# A nanobody against the FAD assembly factor SdhE

This site on SdhE, the FAD assembly factor from an unclassified Sandarakinorhabdus, sets hydrophobic side chains beside charged ones on a mostly helical surface. A binder has to cover the first kind without stripping water from the second and leaving them unpartnered. All structures and binding effects described here are computed, and none is measured.

Target sequence: MSHDHRLRRLNFRAWHRGTKEADLLIGGFATRYAAGWNDAELRWFEAILDEQDVDVMGWAFGTIAVPPAFQGPLMDDLKKLDYVAVAMR

Starting nanobody: EVQLVESGGGLVQPGGSLRLSCAASGGTSSTFLMGWFRQAPGKEREFVAAIFLSAGRAAYADSVKGRFTISADNSKNTAYLQMNSLKPEDTAVYYCAKAGLSYGTDWGQGTLVTVSS

Computed backbone of the complex, before any changes:
Amino acid sequence: MSHDHRLRRLNFRAWHRGTKEADLLIGGFATRYAAGWNDAELRWFEAILDEQDVDVMGWAFGTIAVPPAFQGPLMDDLKKLDYVAVAMR
Amino acid sequence: EVQLVESGGGLVQPGGSLRLSCAASGGTSSTFLMGWFRQAPGKEREFVAAIFLSAGRAAYADSVKGRFTISADNSKNTAYLQMNSLKPEDTAVYYCAKAGLSYGTDWGQGTLVTVSS
Repeated sequence: MSHDHRLRRLNFRAWHRGTKEADLLIGGFATRYAAGWNDAELRWFEAILDEQDVDVMGWAFGTIAVPPAFQGPLMDDLKKLDYVAVAMR
Repeated sequence: EVQLVESGGGLVQPGGSLRLSCAASGGTSSTFLMGWFRQAPGKEREFVAAIFLSAGRAAYADSVKGRFTISADNSKNTAYLQMNSLKPEDTAVYYCAKAGLSYGTDWGQGTLVTVSS
């Protein structure tokens, strides 16, 4: 039973990226979606958290091509940017 | 410290258009994210649109995609919401919002948009 531990840790990592813009985007995404993720989706996001923020932001904004390994429905959600509403609450 | 002033609300017929403006003043440094929320009577405040000022990238609620366009003029610290093809369900008080350095959100006083025949 480490699901809640895993979620707490990934939320901490998502909100502590080192710039406010990255915190709002990556942290907001985790806050909006992470509670509903299965193990494969959690692994996807944990891999995103290991990437450089400049790359993750570029993928989300559409200014950098998304590597095939990260393509898929969660990347489509990341590109929507509407989850920033959570950070603006 | 920071003041957000909305303008451009009013009464409009279905199918009409309005352009809302939100000017930020009293100003601290760089704004990263500005947006619009709306609240209809008896409902919770809901997200409408936001724009990341660094990249000029916008996000929209599904209910307004294709009809509303958010933009910004960084030199004026102003965000705009162009609302086209308005429907009665768009009737609400529209609030400008600005996310700042402290994770707090600054809110404007709101501007009323009424879409009715």

Numbering is sequential along each chain and follows no antibody scheme. Mutations are always in the binder, and each variant is built on and compared with the parent, the best design so far.

## CDR3 and CDR2 around target Lys20 and Glu21

The p.Ala97Val/p.Ser102Pro/p.Tyr103Trp substitutions are predicted to reduce affinity greatly. In the parent, Ala97 grazes target Met88, Ser102 grazes target Lys20, and Tyr103 has no stable partner. The variant cannot be placed reliably on SdhE, and these faint contacts do not explain why.

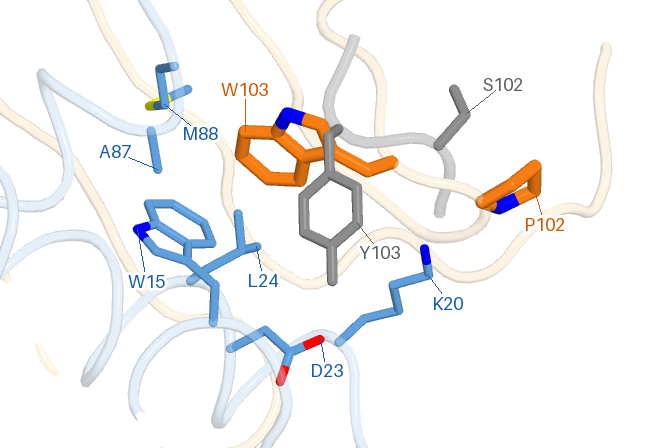
p.Tyr103Trp and p.Ser102Pro overlaid on the parent's pose near target Trp15, Lys20 and Leu24, with old side chains gray, new ones orange and target residues blue. In every panel, a dashed line is a polar contact in that particular model; some don't hold up in repeat predictions, and the text doesn't count them.

For p.Phe52Asp/p.Ser54Met/p.Ala58Ile/p.Tyr103Gln, the prediction is strongly unfavorable. The parent's Phe52 lies against target Glu21, Leu25, Phe61 and Val84, and its Ser54 hydrogen-bonds to that glutamate. No dependable pose emerges. A carboxylate among hydrophobic groups and beside another acid is a plausible cause, though it is not isolated.

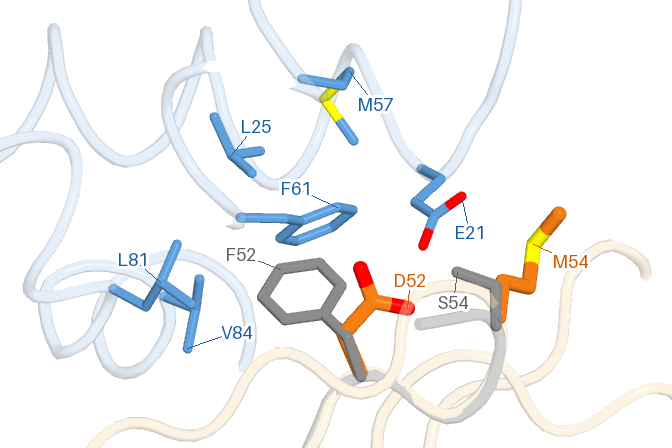
p.Phe52Asp and p.Ser54Met overlaid on the parent's pose, with target Glu21, Leu25, Phe61 and Val84.

Weaker binding is computed for p.Phe32Trp/p.Leu101Val/p.Thr105Tyr. Binder Phe32 rests on target Lys20 and Glu21, whereas tryptophan finds no lasting contact, perhaps because of its bulk. Val101 and Tyr105 preserve their predecessors' contacts, but framework Phe37 and Phe47 lose target Ala85 and Asp82, respectively.

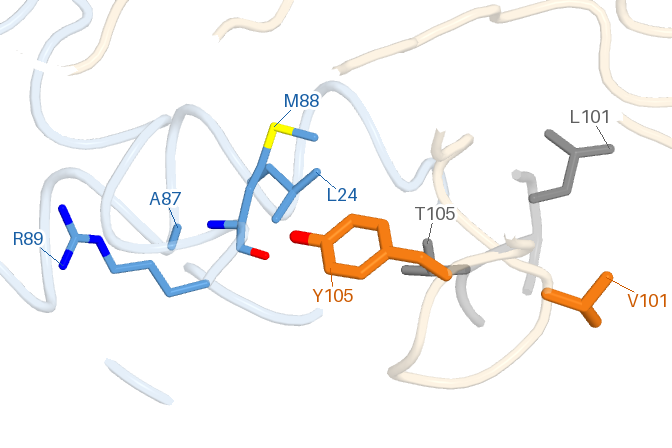
p.Thr105Tyr and p.Leu101Val, with the parent overlaid on the new pose, near target Leu24, Ala87 and Met88.

The p.Leu101Asp change helps predicted binding. Leucine only brushes target Lys20, while aspartate comes with a backbone hydrogen bond to it. A negative charge probably also suits the lysine's surroundings better than a poorly buried hydrocarbon does. This variant becomes the parent.

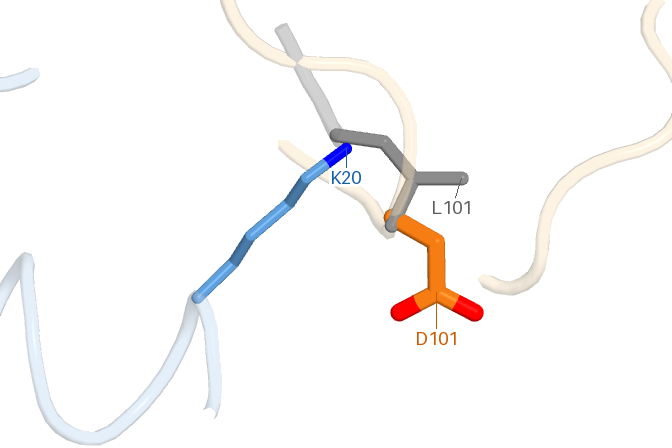
p.Leu101Asp beside target Lys20.

## The loops over target Phe61, Val84 and Met88

In the binder, p.Arg57Ile/p.Ala99Phe/p.Thr105Ala is expected to lower affinity. Arg57 hydrogen-bonds to the target backbone at Ala60, Phe61 and Lys79 and leans on target Phe61 and Leu81; isoleucine retains only the Phe61 packing. Phe99 gains contact with target Met88, but Ala105 gives up threonine's packing and hydrogen bond there. The losses seem to outweigh the gain.

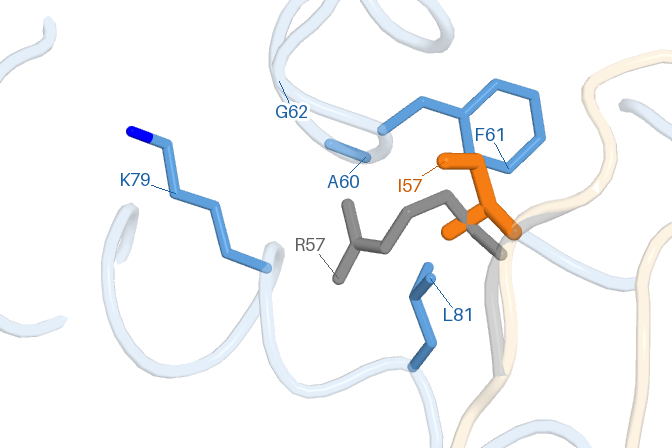
p.Arg57Ile with target Ala60, Phe61, Lys79 and Leu81.

The p.Phe32Tyr/p.Leu33Trp/p.Ser54Arg/p.Lys98Leu substitutions sharply reduce modelled affinity. In this parent Phe32 covers target Lys20, Glu21 and Leu24, but tyrosine keeps only Lys20. Trp33 still meets target Val84 and Met88, and Arg54 lies against target Glu21 without serine's hydrogen bond. Binder Phe52 and Arg57 also lose contacts, suggesting that the added bulk shifts the fit.

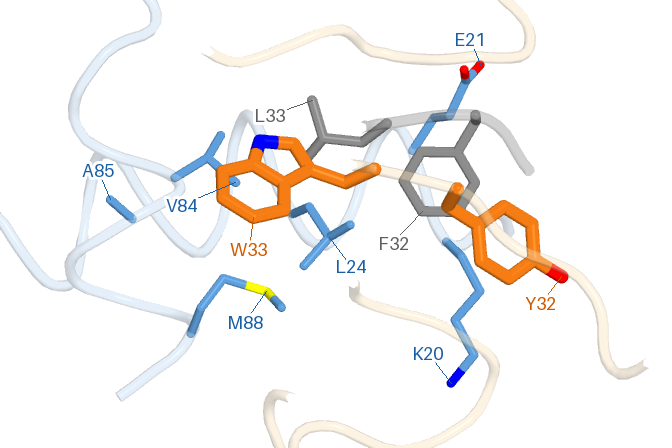
p.Leu33Trp and p.Phe32Tyr with target Lys20, Glu21, Val84 and Met88.

The prediction for p.Phe32Tyr/p.Met34Ile/p.Phe52Trp/p.Arg57Met is unfavorable. Trp52 keeps phenylalanine's partners and adds target Leu24, which Tyr32 again loses. The binder's new Met57 still covers target Phe61 and Leu81, but its side chain cannot donate arginine's hydrogen bonds. The cost cannot be assigned to one mutation.

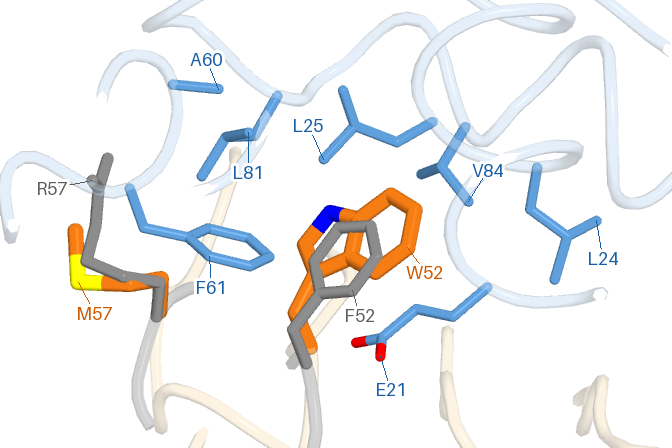
p.Phe52Trp and p.Arg57Met with target Leu24, Leu25, Phe61 and Leu81.

## CDR2 between target Glu21 and Asp82

Much weaker binding is computed for p.Ala55Phe. Alanine touches target Phe61, and the ring extends to target Glu21 and Met57 as well. However, binder Phe52 loses target Leu81, Arg57 loses its bond to target Lys79, and Ala59 loses target Asp82. In this parent, the ring appears to make room at the expense of the rest of CDR2.

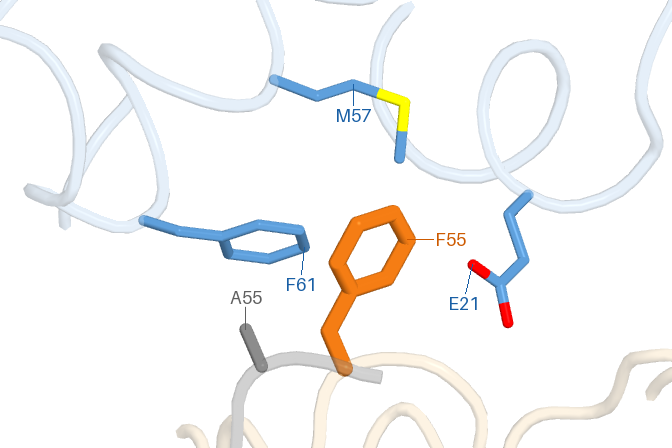
p.Ala55Phe with target Glu21, Met57 and Phe61.

The p.Ala59Ser change hurts predicted binding. Alanine sits against target Leu81 and Asp82. Serine adds a hydrogen bond to the Leu81 backbone, but both it and binder Phe47 lose Asp82. The new bond may not repay that loss and the cost of dehydrating a hydroxyl.

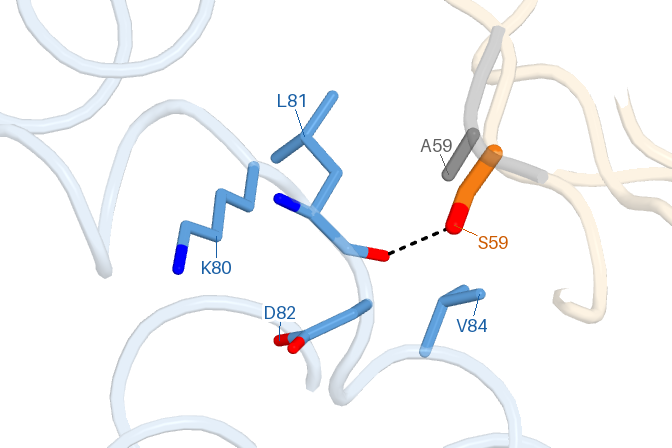
p.Ala59Ser with target Lys80, Leu81, Asp82 and Val84.

Introducing p.Ser54Ile is expected to lower affinity. Isoleucine cannot replace serine's hydrogen bond to target Glu21 and hardly reaches that residue. Binder Arg57 also loses target Lys79 and Leu81, so the branched, nonpolar side chain may disturb the loop.

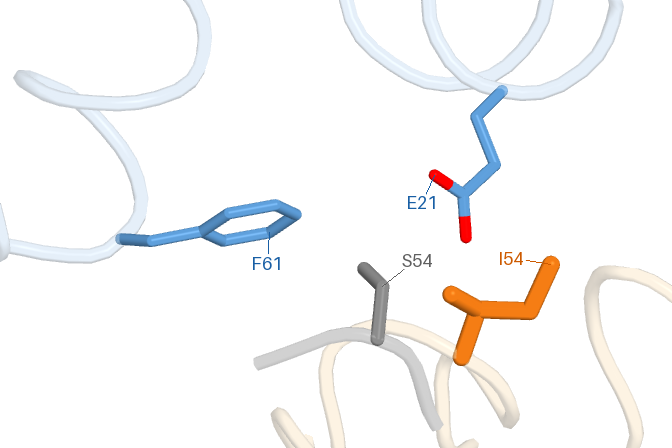
p.Ser54Ile with target Glu21 and Phe61.

## CDR1, CDR2 and CDR3 facing target Glu21 and Met88

The p.Leu33Arg/p.Gly35Ser/p.Asp101Asn substitutions are predicted to reduce affinity greatly. The parent's Leu33 rests on target Val84 and Met88, a nonpolar surface that probably suits a charged arginine poorly. With no trustworthy pose for the variant, the other mutations remain possible causes too.

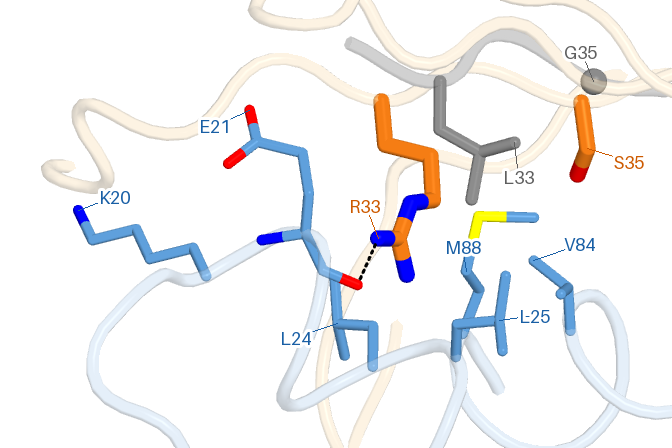
p.Leu33Arg and p.Gly35Ser with target Leu24, Val84 and Met88.

For p.Ser54Arg, essentially no effect is predicted, and the parent stays. Serine's hydrogen bond to target Glu21 disappears, and arginine only skims that residue. The bond is apparently dispensable, perhaps because the opposite charges still attract at a distance.

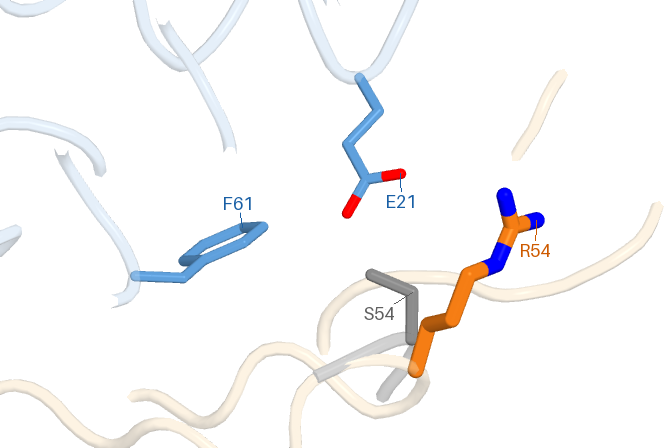
p.Ser54Arg with target Glu21 and Phe61.

Far weaker binding is computed for p.Gly35Ser/p.Ser54Ala/p.Asp101Thr/p.Ser102His. Ser35 meets target Met88 more closely than glycine does, but Ala54 loses the hydrogen bond to target Glu21 and Thr101 loses the one to target Lys20. Binder Phe52 also leaves target Leu25. Removing polar partners from these charged residues plausibly contributes.

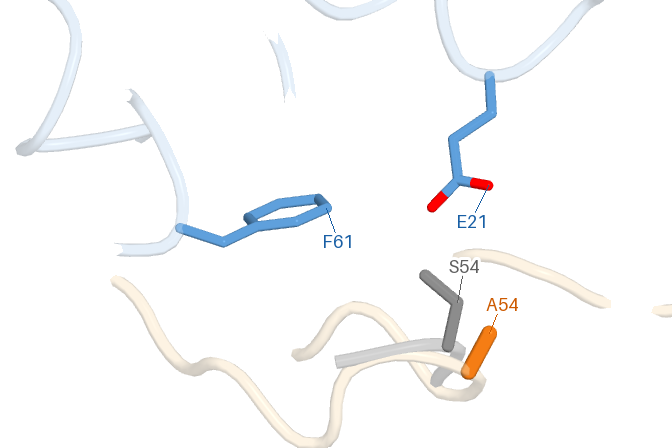
p.Ser54Ala with target Glu21 and Phe61.

The p.Gly35Trp/p.Ala50Leu/p.Tyr103His/p.Thr105Ser changes badly hurt modelled binding. The parent's small Gly35 and Ala50 just reach target Met88, with Ala50 also near target Val84. Larger side chains may crowd this surface, although the variant yields no reliable pose to confirm it.

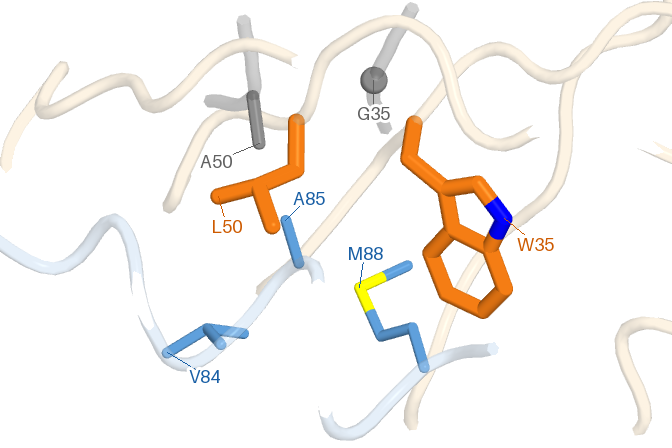
p.Ala50Leu and p.Gly35Trp with target Val84, Ala85 and Met88.

In the binder, p.Phe32Ile/p.Ser54Arg/p.Arg57Lys is expected to raise affinity. Ile32 keeps target Lys20, Glu21 and Leu24, and binder Leu33 now reaches that leucine too. Arg54 forms a salt bridge with target Glu21, while Lys57 gives up arginine's backbone bonds and retains only target Phe61. Since p.Ser54Arg alone makes no such bridge, the accompanying mutations probably help position it. All three pass into the new parent.

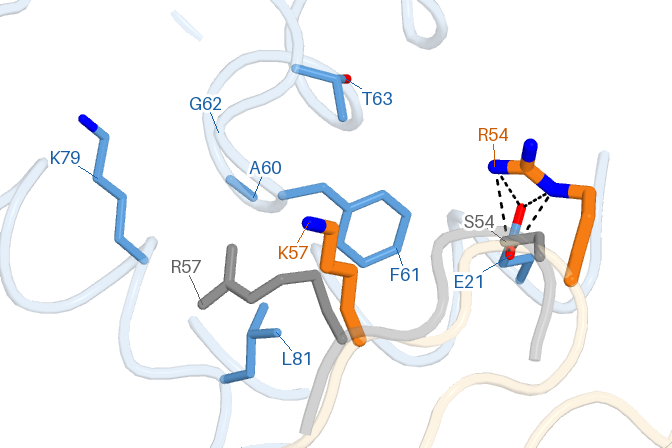
p.Arg57Lys and p.Ser54Arg with target Glu21, Ala60, Phe61 and Lys79.

## The surface around target Leu24 and Phe61

The p.Arg54Ile/p.Ala55Gly/p.Ala59Val/p.Ala99Gly substitutions steeply reduce predicted affinity. They remove the arginine paired with target Glu21 and the methyl group on target Phe61, and add bulk beside target Leu81 and Asp82. The glycines may also loosen the loops, but the pose is too uncertain to separate these effects.

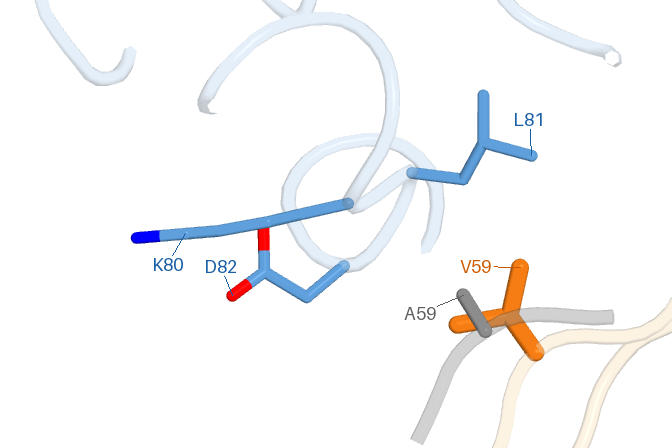
p.Ala59Val with target Lys80, Leu81 and Asp82.

For p.Tyr103Leu, the prediction is no appreciable effect. Neither side chain keeps a steady contact with SdhE in this setting, and the parent is retained.

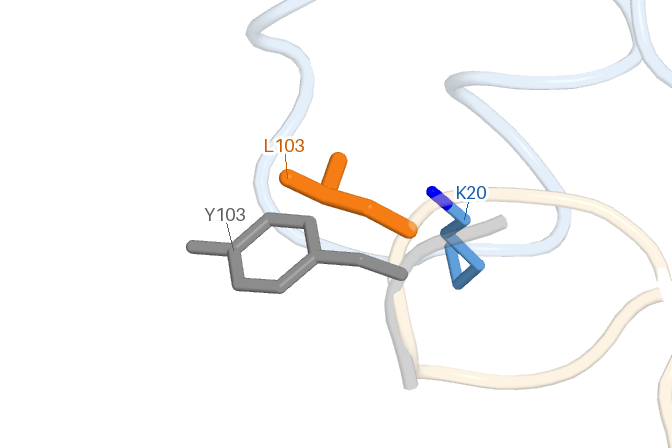
p.Tyr103Leu near target Lys20.

Tighter binding is computed for p.Ala55Phe/p.Ala99Val/p.Tyr103Leu/p.Gly104Arg, which becomes the parent. Val99 presses on target Leu24 and Met88, which alanine scarcely reaches, and Leu103 now lies against target Lys20 and Leu24. Phe55 covers target Glu21 and Phe61, Arg104 has no stable partner, and the hydrogen bond from binder Thr105 moves along the target backbone from Met88 to Ala87. Alone, Leu103 is neutral and Phe55 is very costly in an earlier parent, so their value seems to depend on their neighbors.

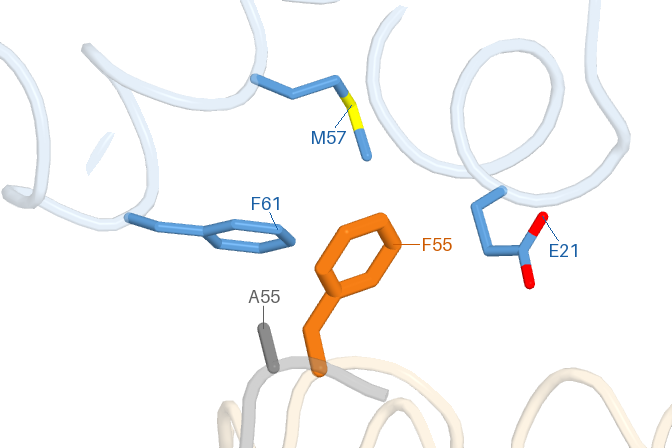
p.Ala55Phe beside target Glu21, Met57 and Phe61.

The p.Ile32Phe/p.Lys57Arg/p.Asp101Trp/p.Thr105Ser changes hurt predicted binding. Phe32 loses target Leu24, Ser105 loses the bond to target Ala87, and Arg57 does not recover its earlier backbone bonds. Trp101 gains packing and a backbone hydrogen bond at target Lys20, which Asp101 only grazes in this parent, but that apparently does not compensate.

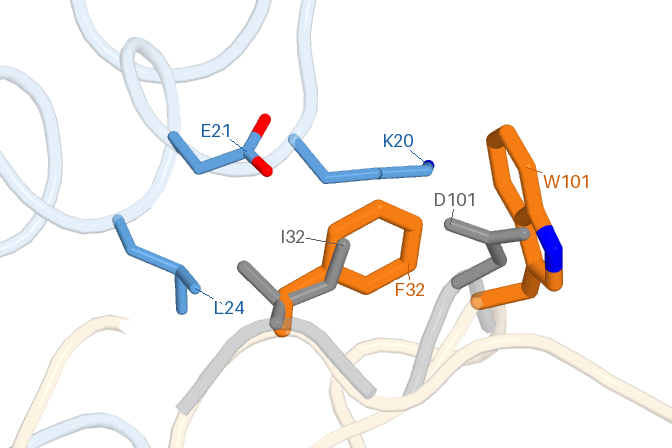
p.Ile32Phe and p.Asp101Trp with target Lys20, Glu21 and Leu24.

## The whole interface

The best design carries p.Phe32Ile/p.Ser54Arg/p.Ala55Phe/p.Arg57Lys/p.Ala99Val/p.Leu101Asp/p.Tyr103Leu/p.Gly104Arg. It is predicted to bind far better than the starting nanobody, and its interface is modelled with confidence.

Final sequence: EVQLVESGGGLVQPGGSLRLSCAASGGTSSTILMGWFRQAPGKEREFVAAIFLRFGKAAYADSVKGRFTISADNSKNTAYLQMNSLKPEDTAVYYCAKVGDSLRTDWGQGTLVTVSS

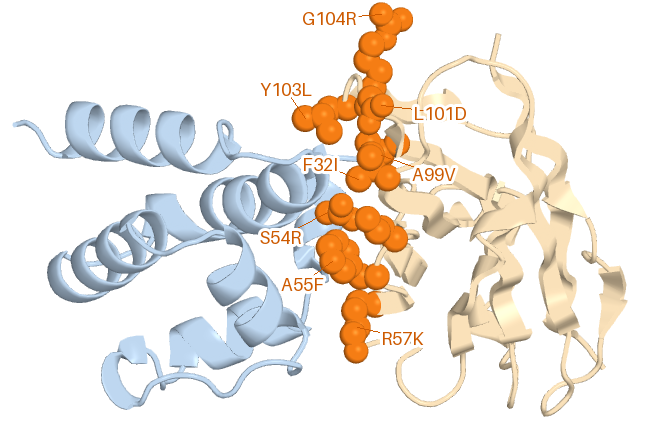
The final complex, with SdhE pale blue, the binder pale orange and side chains that differ from the start as orange spheres.

The predictions favor broad hydrophobic cover of target Leu24, Leu25, Phe61, Val84 and Met88. On the binder, this comes from an aromatic ring at 52 and medium-sized aliphatic side chains at 32, 33, 99 and 103. Framework Phe37, Phe47 and Trp107 extend the cover over target Asp82, Ala85 and Met88, though no variant tests them.

For the polar edge, they favor a binder arginine at 54 placed to pair with target Glu21, aspartate at 101 near target Lys20, threonine at 105 against the target backbone, and a long basic side chain at 57.

They favor keeping binder positions 35, 50 and 59 small, with alanine preferred to serine at 59. They disfavor designs with charge at 33 or 52, enlarged rings at 32, or nonpolar residues at 54, although much of that evidence comes from combined mutations. Phenylalanine at 55 is favored only in combination, so it is best not transferred without the mutations that accompany it.